The target is a ferritin-like diiron domain-containing protein from the Cyanobacteriota/Melainabacteria group.

Target sequence: MDKTNEKLIKALNQDLEKEMAGIVRYLHHSFIVFGPNRGPLVQMFRSQANESMAHAIQLGEKITALGGHPTVKVDQVFEPGHQTVEDMLSEDLKAEKHQLELYTQQLKEFGEYNLPMKLMLEQIIVSEQTHVEEMEKYLRTSNKDLMVMDGYKRKG

Starting minibinder: MKLMFYIEFDDERQQRRFARSFRENFREARESGNVADLGEDFEASFEPRRAKRTGAPIVRISLGPSPATPEEIREFDDRV

Predicted starting complex, target first:
Amino acid sequence: MDKTNEKLIKALNQDLEKEMAGIVRYLHHSFIVFGPNRGPLVQMFRSQANESMAHAIQLGEKITALGGHPTVKVDQVFEPGHQTVEDMLSEDLKAEKHQLELYTQQLKEFGEYNLPMKLMLEQIIVSEQTHVEEMEKYLRTSNKDLMVMDGYKRKG
Amino acid sequence: MKLMFYIEFDDERQQRRFARSFRENFREARESGNVADLGEDFEASFEPRRAKRTGAPIVRISLGPSPATPEEIREFDDRV
């Protein structure tokens, strides 16, 4: 295995660790979310878990095709106890933004000389950006609803 | 496609709390029909174990359209 493939396999395995953790985290959030926006939030969390699974499969298949071994260890996910919806979304958003940074760095490093890798990373980056935007919209809408109800408690 | 992986924990209390909570939440979701959007055959397992190489508390997780076979479990456990 040459040194370039080893570096790429390592990077893709880091991505895989985070996608796998995301599957577990999103599923868990979809099971424990309650309140007036439960329905749409469950749908969003389940959709994002499904997309993380699709990305994990793409990453695993690419790692294997490069002669690597897909990692079976993933980033930690803890049972958090009590979380508000805002806590869940903030945790998920932070993770997605970090993943987006990593994929973007990898596109710059590995994409120029490997068109299939470039196309895969670009597709995943668009997906991750969509996830970030959806979660930011939920956070903004929830805060806007609270602001409208309170009227005068937000900066203004 | 079936995915198998593990999460490592700092101690057995966190390990067992995670496994119990996620098993229970998945079971309740399945009994209520709340997993149809993940696929009607979707299965998830959360098994507390010790990593063979380090002794660390882990939970082995299997996600996919069918339960992990005994051979798949054996191969996974030999690598951890």
């Amino acid at each position: 295995m040459d040194k370039t493939n080893e570096k790429l396999i390592k990077a893709l395995n880091q991505d895989l660790e985070k996608e796998m953790a995301g599957i577990v985290r999103y599923l868990h959030h979809s099971f424990i979310v309650f309140g007036p926006n439960r329905g749409p939030l469950v749908q969003m969390f389940r959709s994002q878990a499904n997309e993380s699974m699709a990305h994990a499969i793409q990453l695993g298949e690419k790692i294997t095709a490069l002669g690597g071994h897909p990692t079976v260890k993933v980033d930690q996910v803890f049972e958090p106890g009590h979380q508000t919806v805002e806590d869940m979304l903030s945790e998920d958003l932070k993770a997605e933004k970090h993943q987006l940074e990593l994929y973007t760095q990898q596109l710059k490093e590995f994409g120029e000389y490997n068109l299939p890798m470039k196309l895969m990373l670009e597709q995943i980056i668009v997906s991750e950006q969509t996830h970030v935007e959806e979660m930011e919209k939920y956070l903004r809408t929830s805060n806007k609803d609270l602001m409208v109800m309170d009227g005068y408690k937000r900066k203004g | 496609m079936k995915l198998m992986f593990y999460i490592e924990f700092d101690d057995e209390r966190q390990q067992r709390r995670f496994a119990r909570s996620f098993r229970e939440n998945f079971r309740e979701a399945r009994e209520s029909g709340n997993v149809a959007d993940l696929g009607e055959d979707f299965e998830a397992s959360f098994e507390p174990r010790r990593a063979k190489r380090t002794g660390a508390p882990i939970v082995r997780i299997s996600l996919g359209p069918s339960p992990a076979t005994p051979e798949e479990i054996r191969e996974f456990d030999d690598r951890v």

Every structure and binding effect described here is calculated, not measured.

Round 1 tries F5Y+F76L on the starting binder, and the pair comes out behind in the prediction. F5, on the binder's first strand, lies against the target's M20, V24, V72 and V74. Tyrosine keeps most of that but loses V24, perhaps because its hydroxyl is awkward in such a greasy patch. Binder position 76 touches the target's V72 as either phenylalanine or leucine. That makes F5Y the likelier cause, though it isn't tested alone. The start remains the working design.

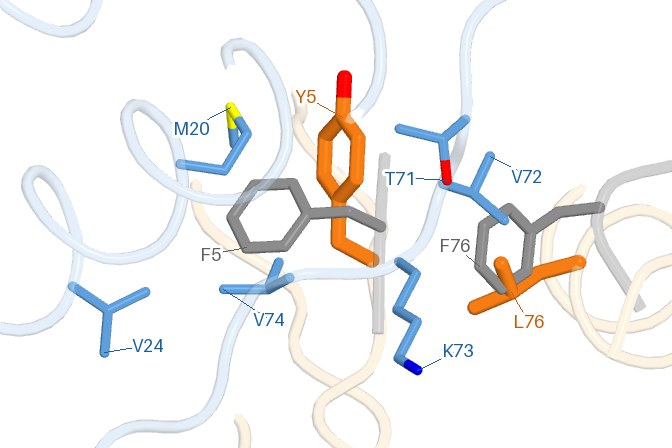
F5Y+F76L near target M20, V24, V72 and V74, with old side chains in gray, new ones in orange and target residues in blue. Throughout, dashed lines are the polar contacts of just the one model drawn; only those that persist from model to model count as bonds in the text.

Round 2 makes I7L+N25Q+L38F, which scores far below the working design. Beforehand, the binder's I7 meets target V74 and V77, N25 in its first helix meets target F31, and L38 in its second helix meets target L27 and R46. The variant can't be placed reliably on the target, so there are no new contacts to read and no telling which change is responsible.

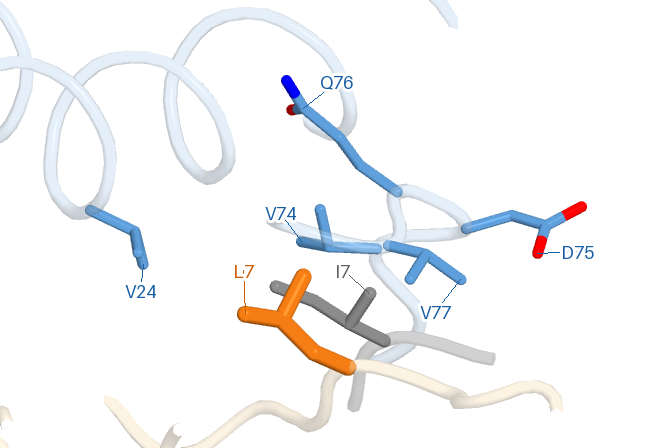
I7L beside target V24, V74, Q76 and V77.

In round 3, the predicted effect of E8S is negative. E8, on the binder's first strand, forms a salt bridge with target K73 and a hydrogen bond from its backbone to target Q76. Serine only grazes Q76. Such a short side chain may offer too little along this target loop, although the result doesn't single out the lost charge as the reason. E8 stays.

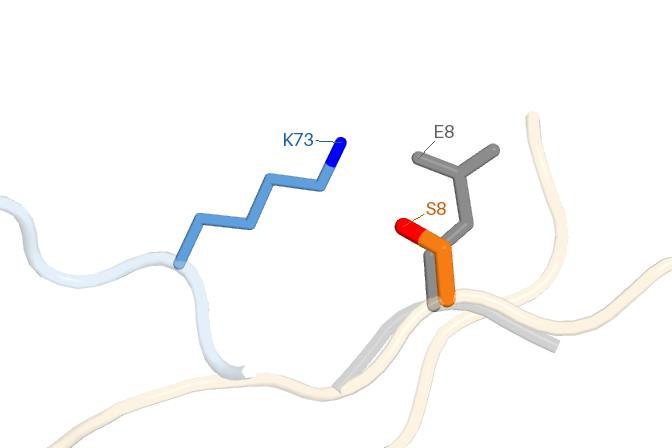
E8S next to target K73.

Round 4 brings F5M+L38A+F76H, computed to be strongly unfavorable. It removes the binder ring that covers target M20, V24, V72 and V74, trims the leucine that reaches target L27 and R46, and puts a more polar ring where F76 meets target V72. No trustworthy bound structure emerges. Weakening several nonpolar contacts at once is a plausible cause, but the shares can't be separated.

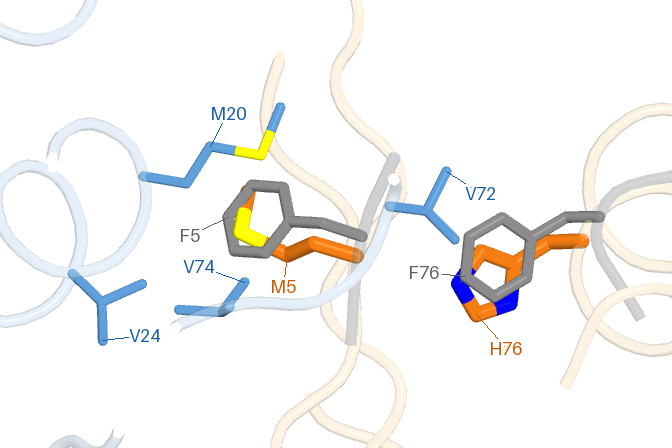
F5M and F76H with target M20, V24, V72 and V74.

With F26Y in round 5, the binder is predicted to bind more tightly. This position in its first helix rests against the target's F31 with either ring, and no hydrogen bond to the target appears for the new hydroxyl. Elsewhere, binder F22 picks up target V77 and binder I61 picks up target V24, while binder D37 eases off target R46. A small resettling of the interface may be behind the gain, since the contact at position 26 doesn't explain it. F26Y joins the working design.

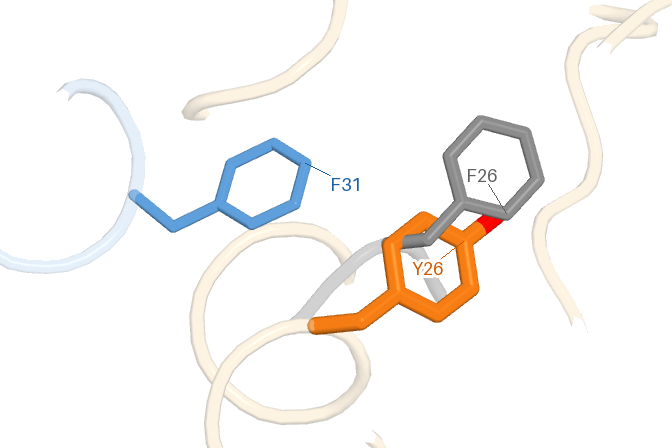
F26Y alongside target F31.

Round 6 adds F22M+N25G+N34E, and the combination scores above the working design. In the binder's first helix, F22 touches target V24, H28, V77 and E79, whereas the flexible methionine settles against H28 and F31. Binder N25 gives up a hydrogen bond to target H28 and contact with I32, leaving a glycine that just brushes F31.

In the binder's second helix, N34 hydrogen bonds to target R38 and the backbone of S30. Glutamate makes a salt bridge with R38 instead and keeps the backbone hydrogen bond to target R46. An acid suits this arginine-bearing stretch, but the credit belongs to the set as a whole, and all three changes are carried forward.

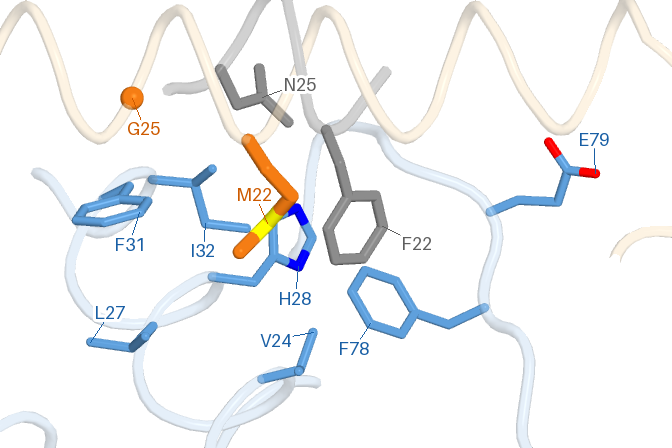
F22M and N25G among target V24, H28, F31, I32 and E79.

F9V+G25P, in round 7, comes out far behind in the prediction. Binder F9, on the first strand, touches target V77, while valine only skims Q76. Proline at binder position 25 makes more contact than glycine, reaching target F31 and I32, yet binder M22 loses F31 and binder I7 loses target V24. Proline lacks the backbone NH that a helix relies on, so it may distort this one. The smaller side chain at position 9 could also contribute.

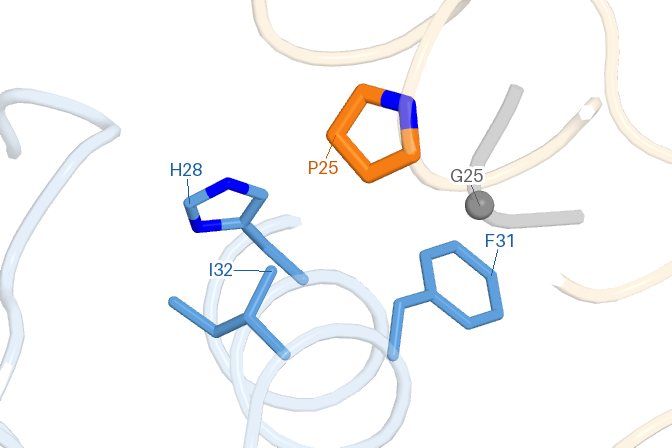
G25P facing target H28, F31 and I32.

Round 8 tests F5W alone, and the predicted effect is strongly negative. Phenylalanine fits among the target's M20, V24, V72 and V74, but with tryptophan the binder has no dependable placement at all. The double ring is probably too bulky for the space. Together with the tyrosine and methionine variants, this suggests a site that is particular about shape as well as greasiness.

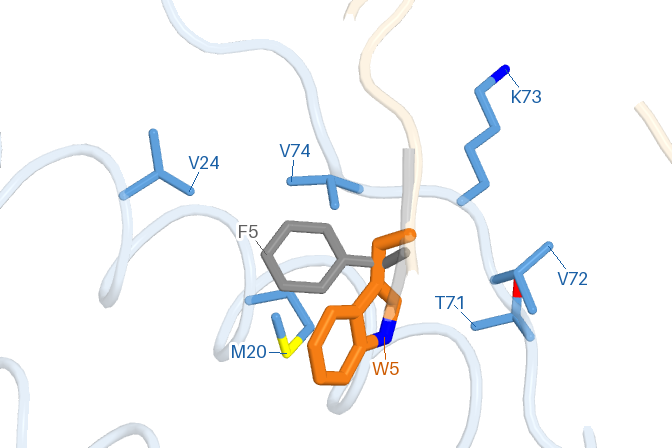
F5W amid target M20, V24, V72 and V74.

D37A in round 9 scores about level with the working design. In the binder's second helix, aspartate and alanine both lean on target R46 and both hydrogen bond through the backbone to target N50. The carboxylate seems dispensable here despite the nearby arginine. With no gain, the change isn't adopted.

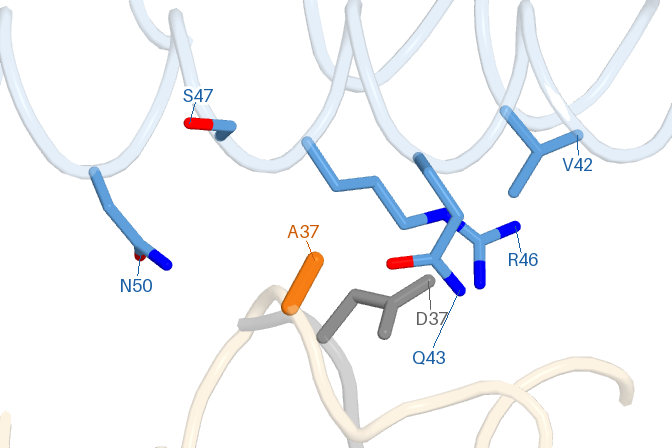
D37A near target R46 and N50.

Round 10 combines I7A+R13E+Y26F and is predicted to bind much more weakly. Binder I7 lies against the target's V24 and V74, while alanine makes only glancing contact with V74 and V77, presumably leaving a gap. Position 13, in the binder's first helix, has no lasting target contact with either charge. Y26F still touches target F31 but undoes an earlier gain. The changes at 7 and 26 are therefore both suspects, and some new hydrogen bonds from the first helix to target H28 and E79 don't make up the loss.

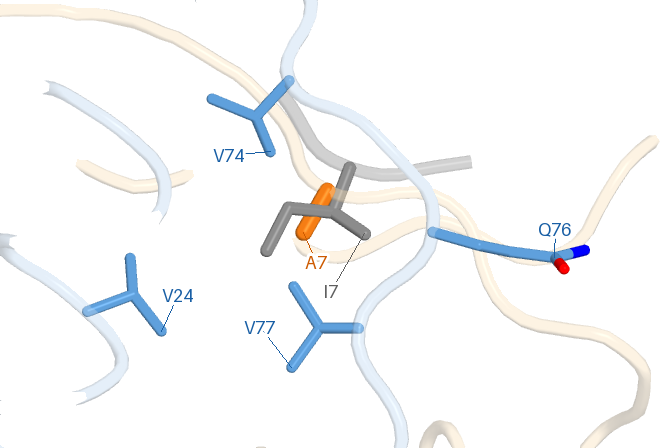
I7A with target V24, V74 and V77.

Round 11, M4A+Y6R+E34A, scores far below the working design. Binder M4 hardly reaches target V72, but Y6 lies over target V72 and K73 and pairs backbone to backbone with V72 and V74. Arginine there would bring a positive charge next to K73, and E34A removes the binder acid that pairs with target R38. Either could hurt, but the modelled complex is too uncertain to show what happens.

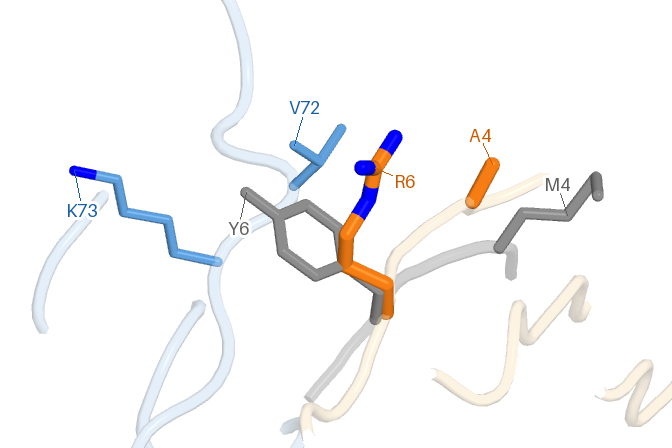
Y6R and M4A beside target V72 and K73.

In round 12, F18I is computed to be unfavorable. From the binder's first helix, F18 spans V24 on a target helix and F78 on a target loop. Isoleucine loses both and touches target E79 instead, and binder A29 also slips off target F31. The likely explanation is that a shorter, branched side chain can't cover the nonpolar surface the ring does.

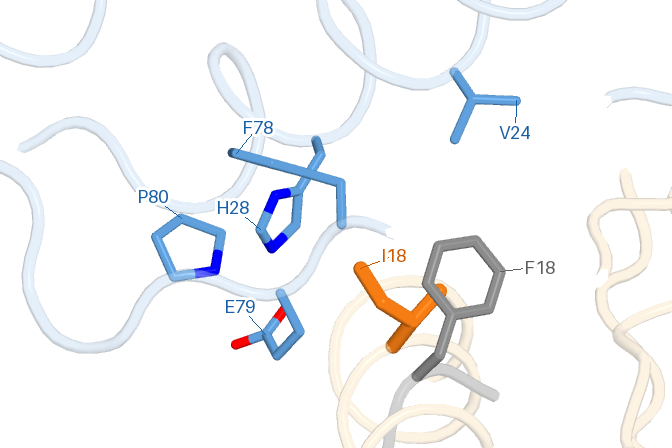
F18I between target V24, F78 and E79.

Round 13 tries I7M+Q14R+D37S, with essentially no predicted effect. Methionine at binder position 7 keeps target V24 and V74 and adds Q76, so another sizeable nonpolar residue appears acceptable. In the binder's first helix, Q14R turns a hydrogen bond with target E79 into a salt bridge. Binder S37 keeps the backbone bond to target N50 but lets go of R46. These effects may be small or may cancel, and the working design is unchanged.

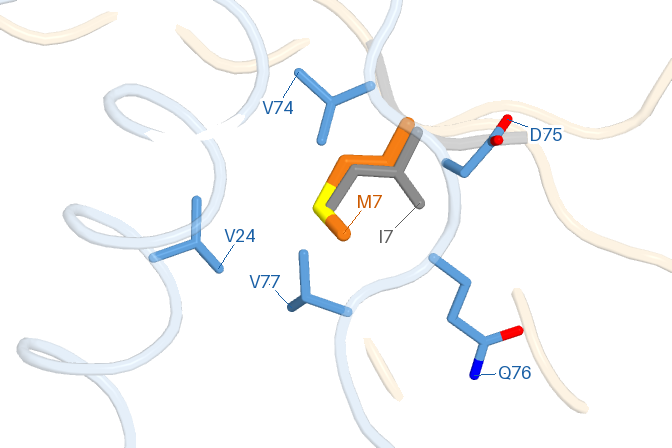
I7M near target V24, V74 and Q76.

S21W+V80I comes out ahead in the prediction in round 14. Serine 21, in the binder's first helix, touches only target P80. Tryptophan stretches from H28 and I32 on the target helix to P80, G81 and H82 on its loop, and binder R17 gains contact with P80 and a hydrogen bond to its backbone. At the binder's C-terminus, V80 has no stable contact and isoleucine only brushes target V72. The broad indole ring bridging helix and loop is the probable source of the gain, though it isn't isolated. Both changes enter the working design.

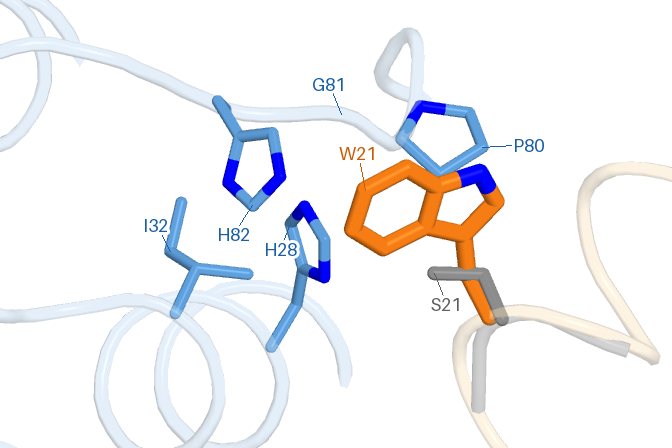
S21W with target H28, I32, P80, G81 and H82.

Round 15 pairs F18I+L63I, and the result is computed to be strongly unfavorable. Binder F18 now touches target V24, F78 and P80, of which isoleucine retains only P80. Its neighbors suffer too, with W21 losing target I32 and R17 losing its side-on contact with P80. On the binder's third strand, position 63 meets target I23 and M53 with either residue. F18I was already unfavorable alone and likely accounts for part of this, but the larger drop could reflect L63I or the new tryptophan nearby.

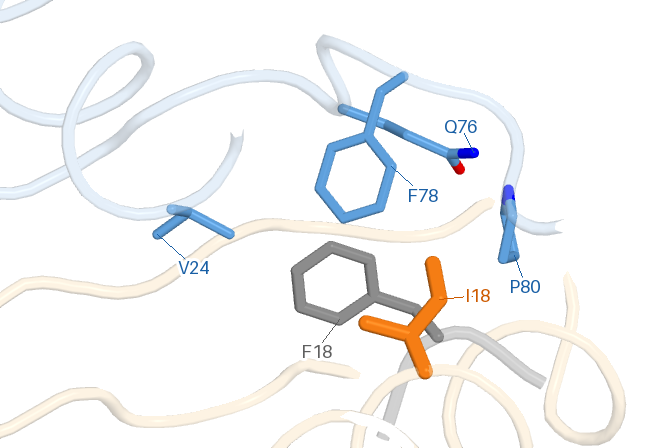
F18I near target V24, F78 and P80.

For M4P+M22L in round 16, the prediction is much weaker binding. Binder M22 by now reaches target V24, H28 and F31, and leucine misses V24. Binder position 4 scarcely touches target V72 before or after, but proline suits a strand poorly and could disturb the segment that runs along the target. In keeping with that, binder L3 loses target M20. The two effects can't be disentangled.

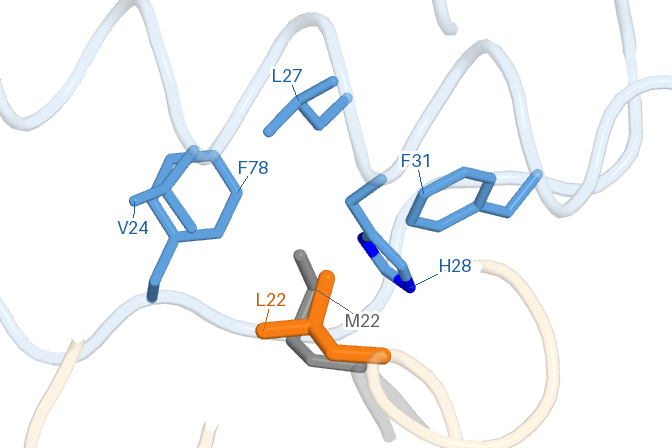
M22L among target V24, H28 and F31.

Round 17 makes the single change I7E, which scores below the working design. Isoleucine touches the target's V24 and V74, and glutamate keeps only V74. Next door, binder E8 loses its backbone pairing with V74, and binder W21 loses target H28. A charge is probably unwelcome between these valines, and accommodating it seems to loosen the strand.

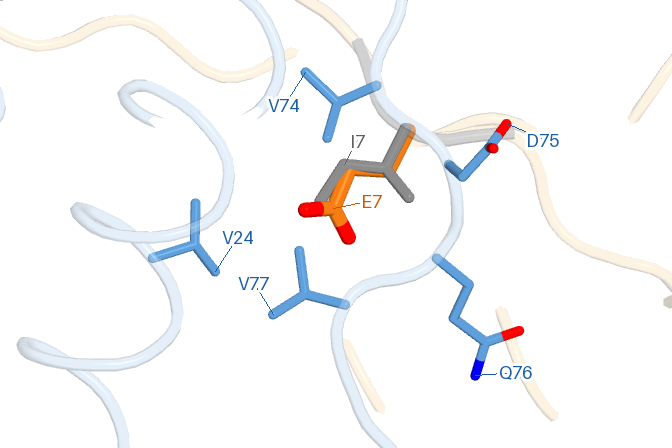
I7E beside target V24 and V74.

In round 18, E8K+Q14K+I61V is computed to be roughly neutral. Binder K8 replaces the salt bridge to target K73 with a close approach of like charges, yet keeps the backbone pairing with target V74. Binder K14 faintly touches target E79 where glutamine had no firm contact, and I61V on the binder's third strand gives up a marginal touch on target V24. Unless the other changes compensate, the acid at position 8 matters less than its salt bridge suggests. None of these is kept.

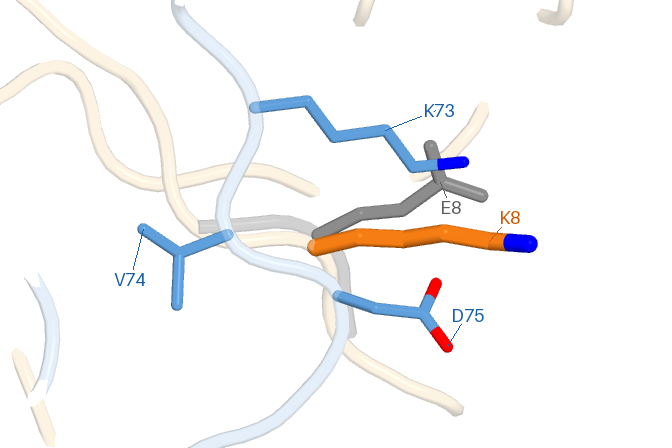
E8K next to target K73 and V74.

The best design overall is the one from round 14, carrying S21W+F22M+N25G+F26Y+N34E+V80I. It is predicted to bind much more tightly than the start, and its interface is modelled with confidence.

Final sequence: MKLMFYIEFDDERQQRRFARWMREGYREARESGEVADLGEDFEASFEPRRAKRTGAPIVRISLGPSPATPEEIREFDDRI

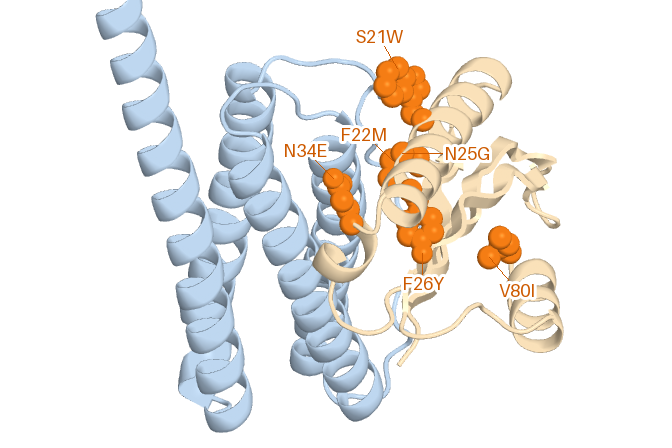
The final complex, with the target in pale blue, the binder in pale orange and the side chains that differ from the start as orange spheres.

Against this target, the predictions favor a binder strand that pairs with the backbone of the target's V72 and V74 through Y6 and E8. That strand does best with phenylalanine at position 5, against target M20, V24, V72 and V74, and a sizeable nonpolar residue at 7, where isoleucine and apparently methionine serve.

In the binder's first helix, they favor F18 across target V24, F78 and P80, a broad ring at 21 between target H28 and the P80 to H82 loop, M22 reaching target V24, H28 and F31, and Y26 against F31. In the second helix, the best design has an acid at 34 facing target R38 and R46, and leucine at 38 against target L27. Support for binder positions 21, 22, 34 and 38 comes only from combined changes.

The things to avoid are tryptophan at binder position 5, an acid at 7, serine at 8 and isoleucine at 18. Alanine at 7 and proline at 4 or 25 are probably poor choices too. Binder positions 14 and 37 look tolerant, and the predictions generally reward well-fitted nonpolar contact more reliably than an extra charge pair.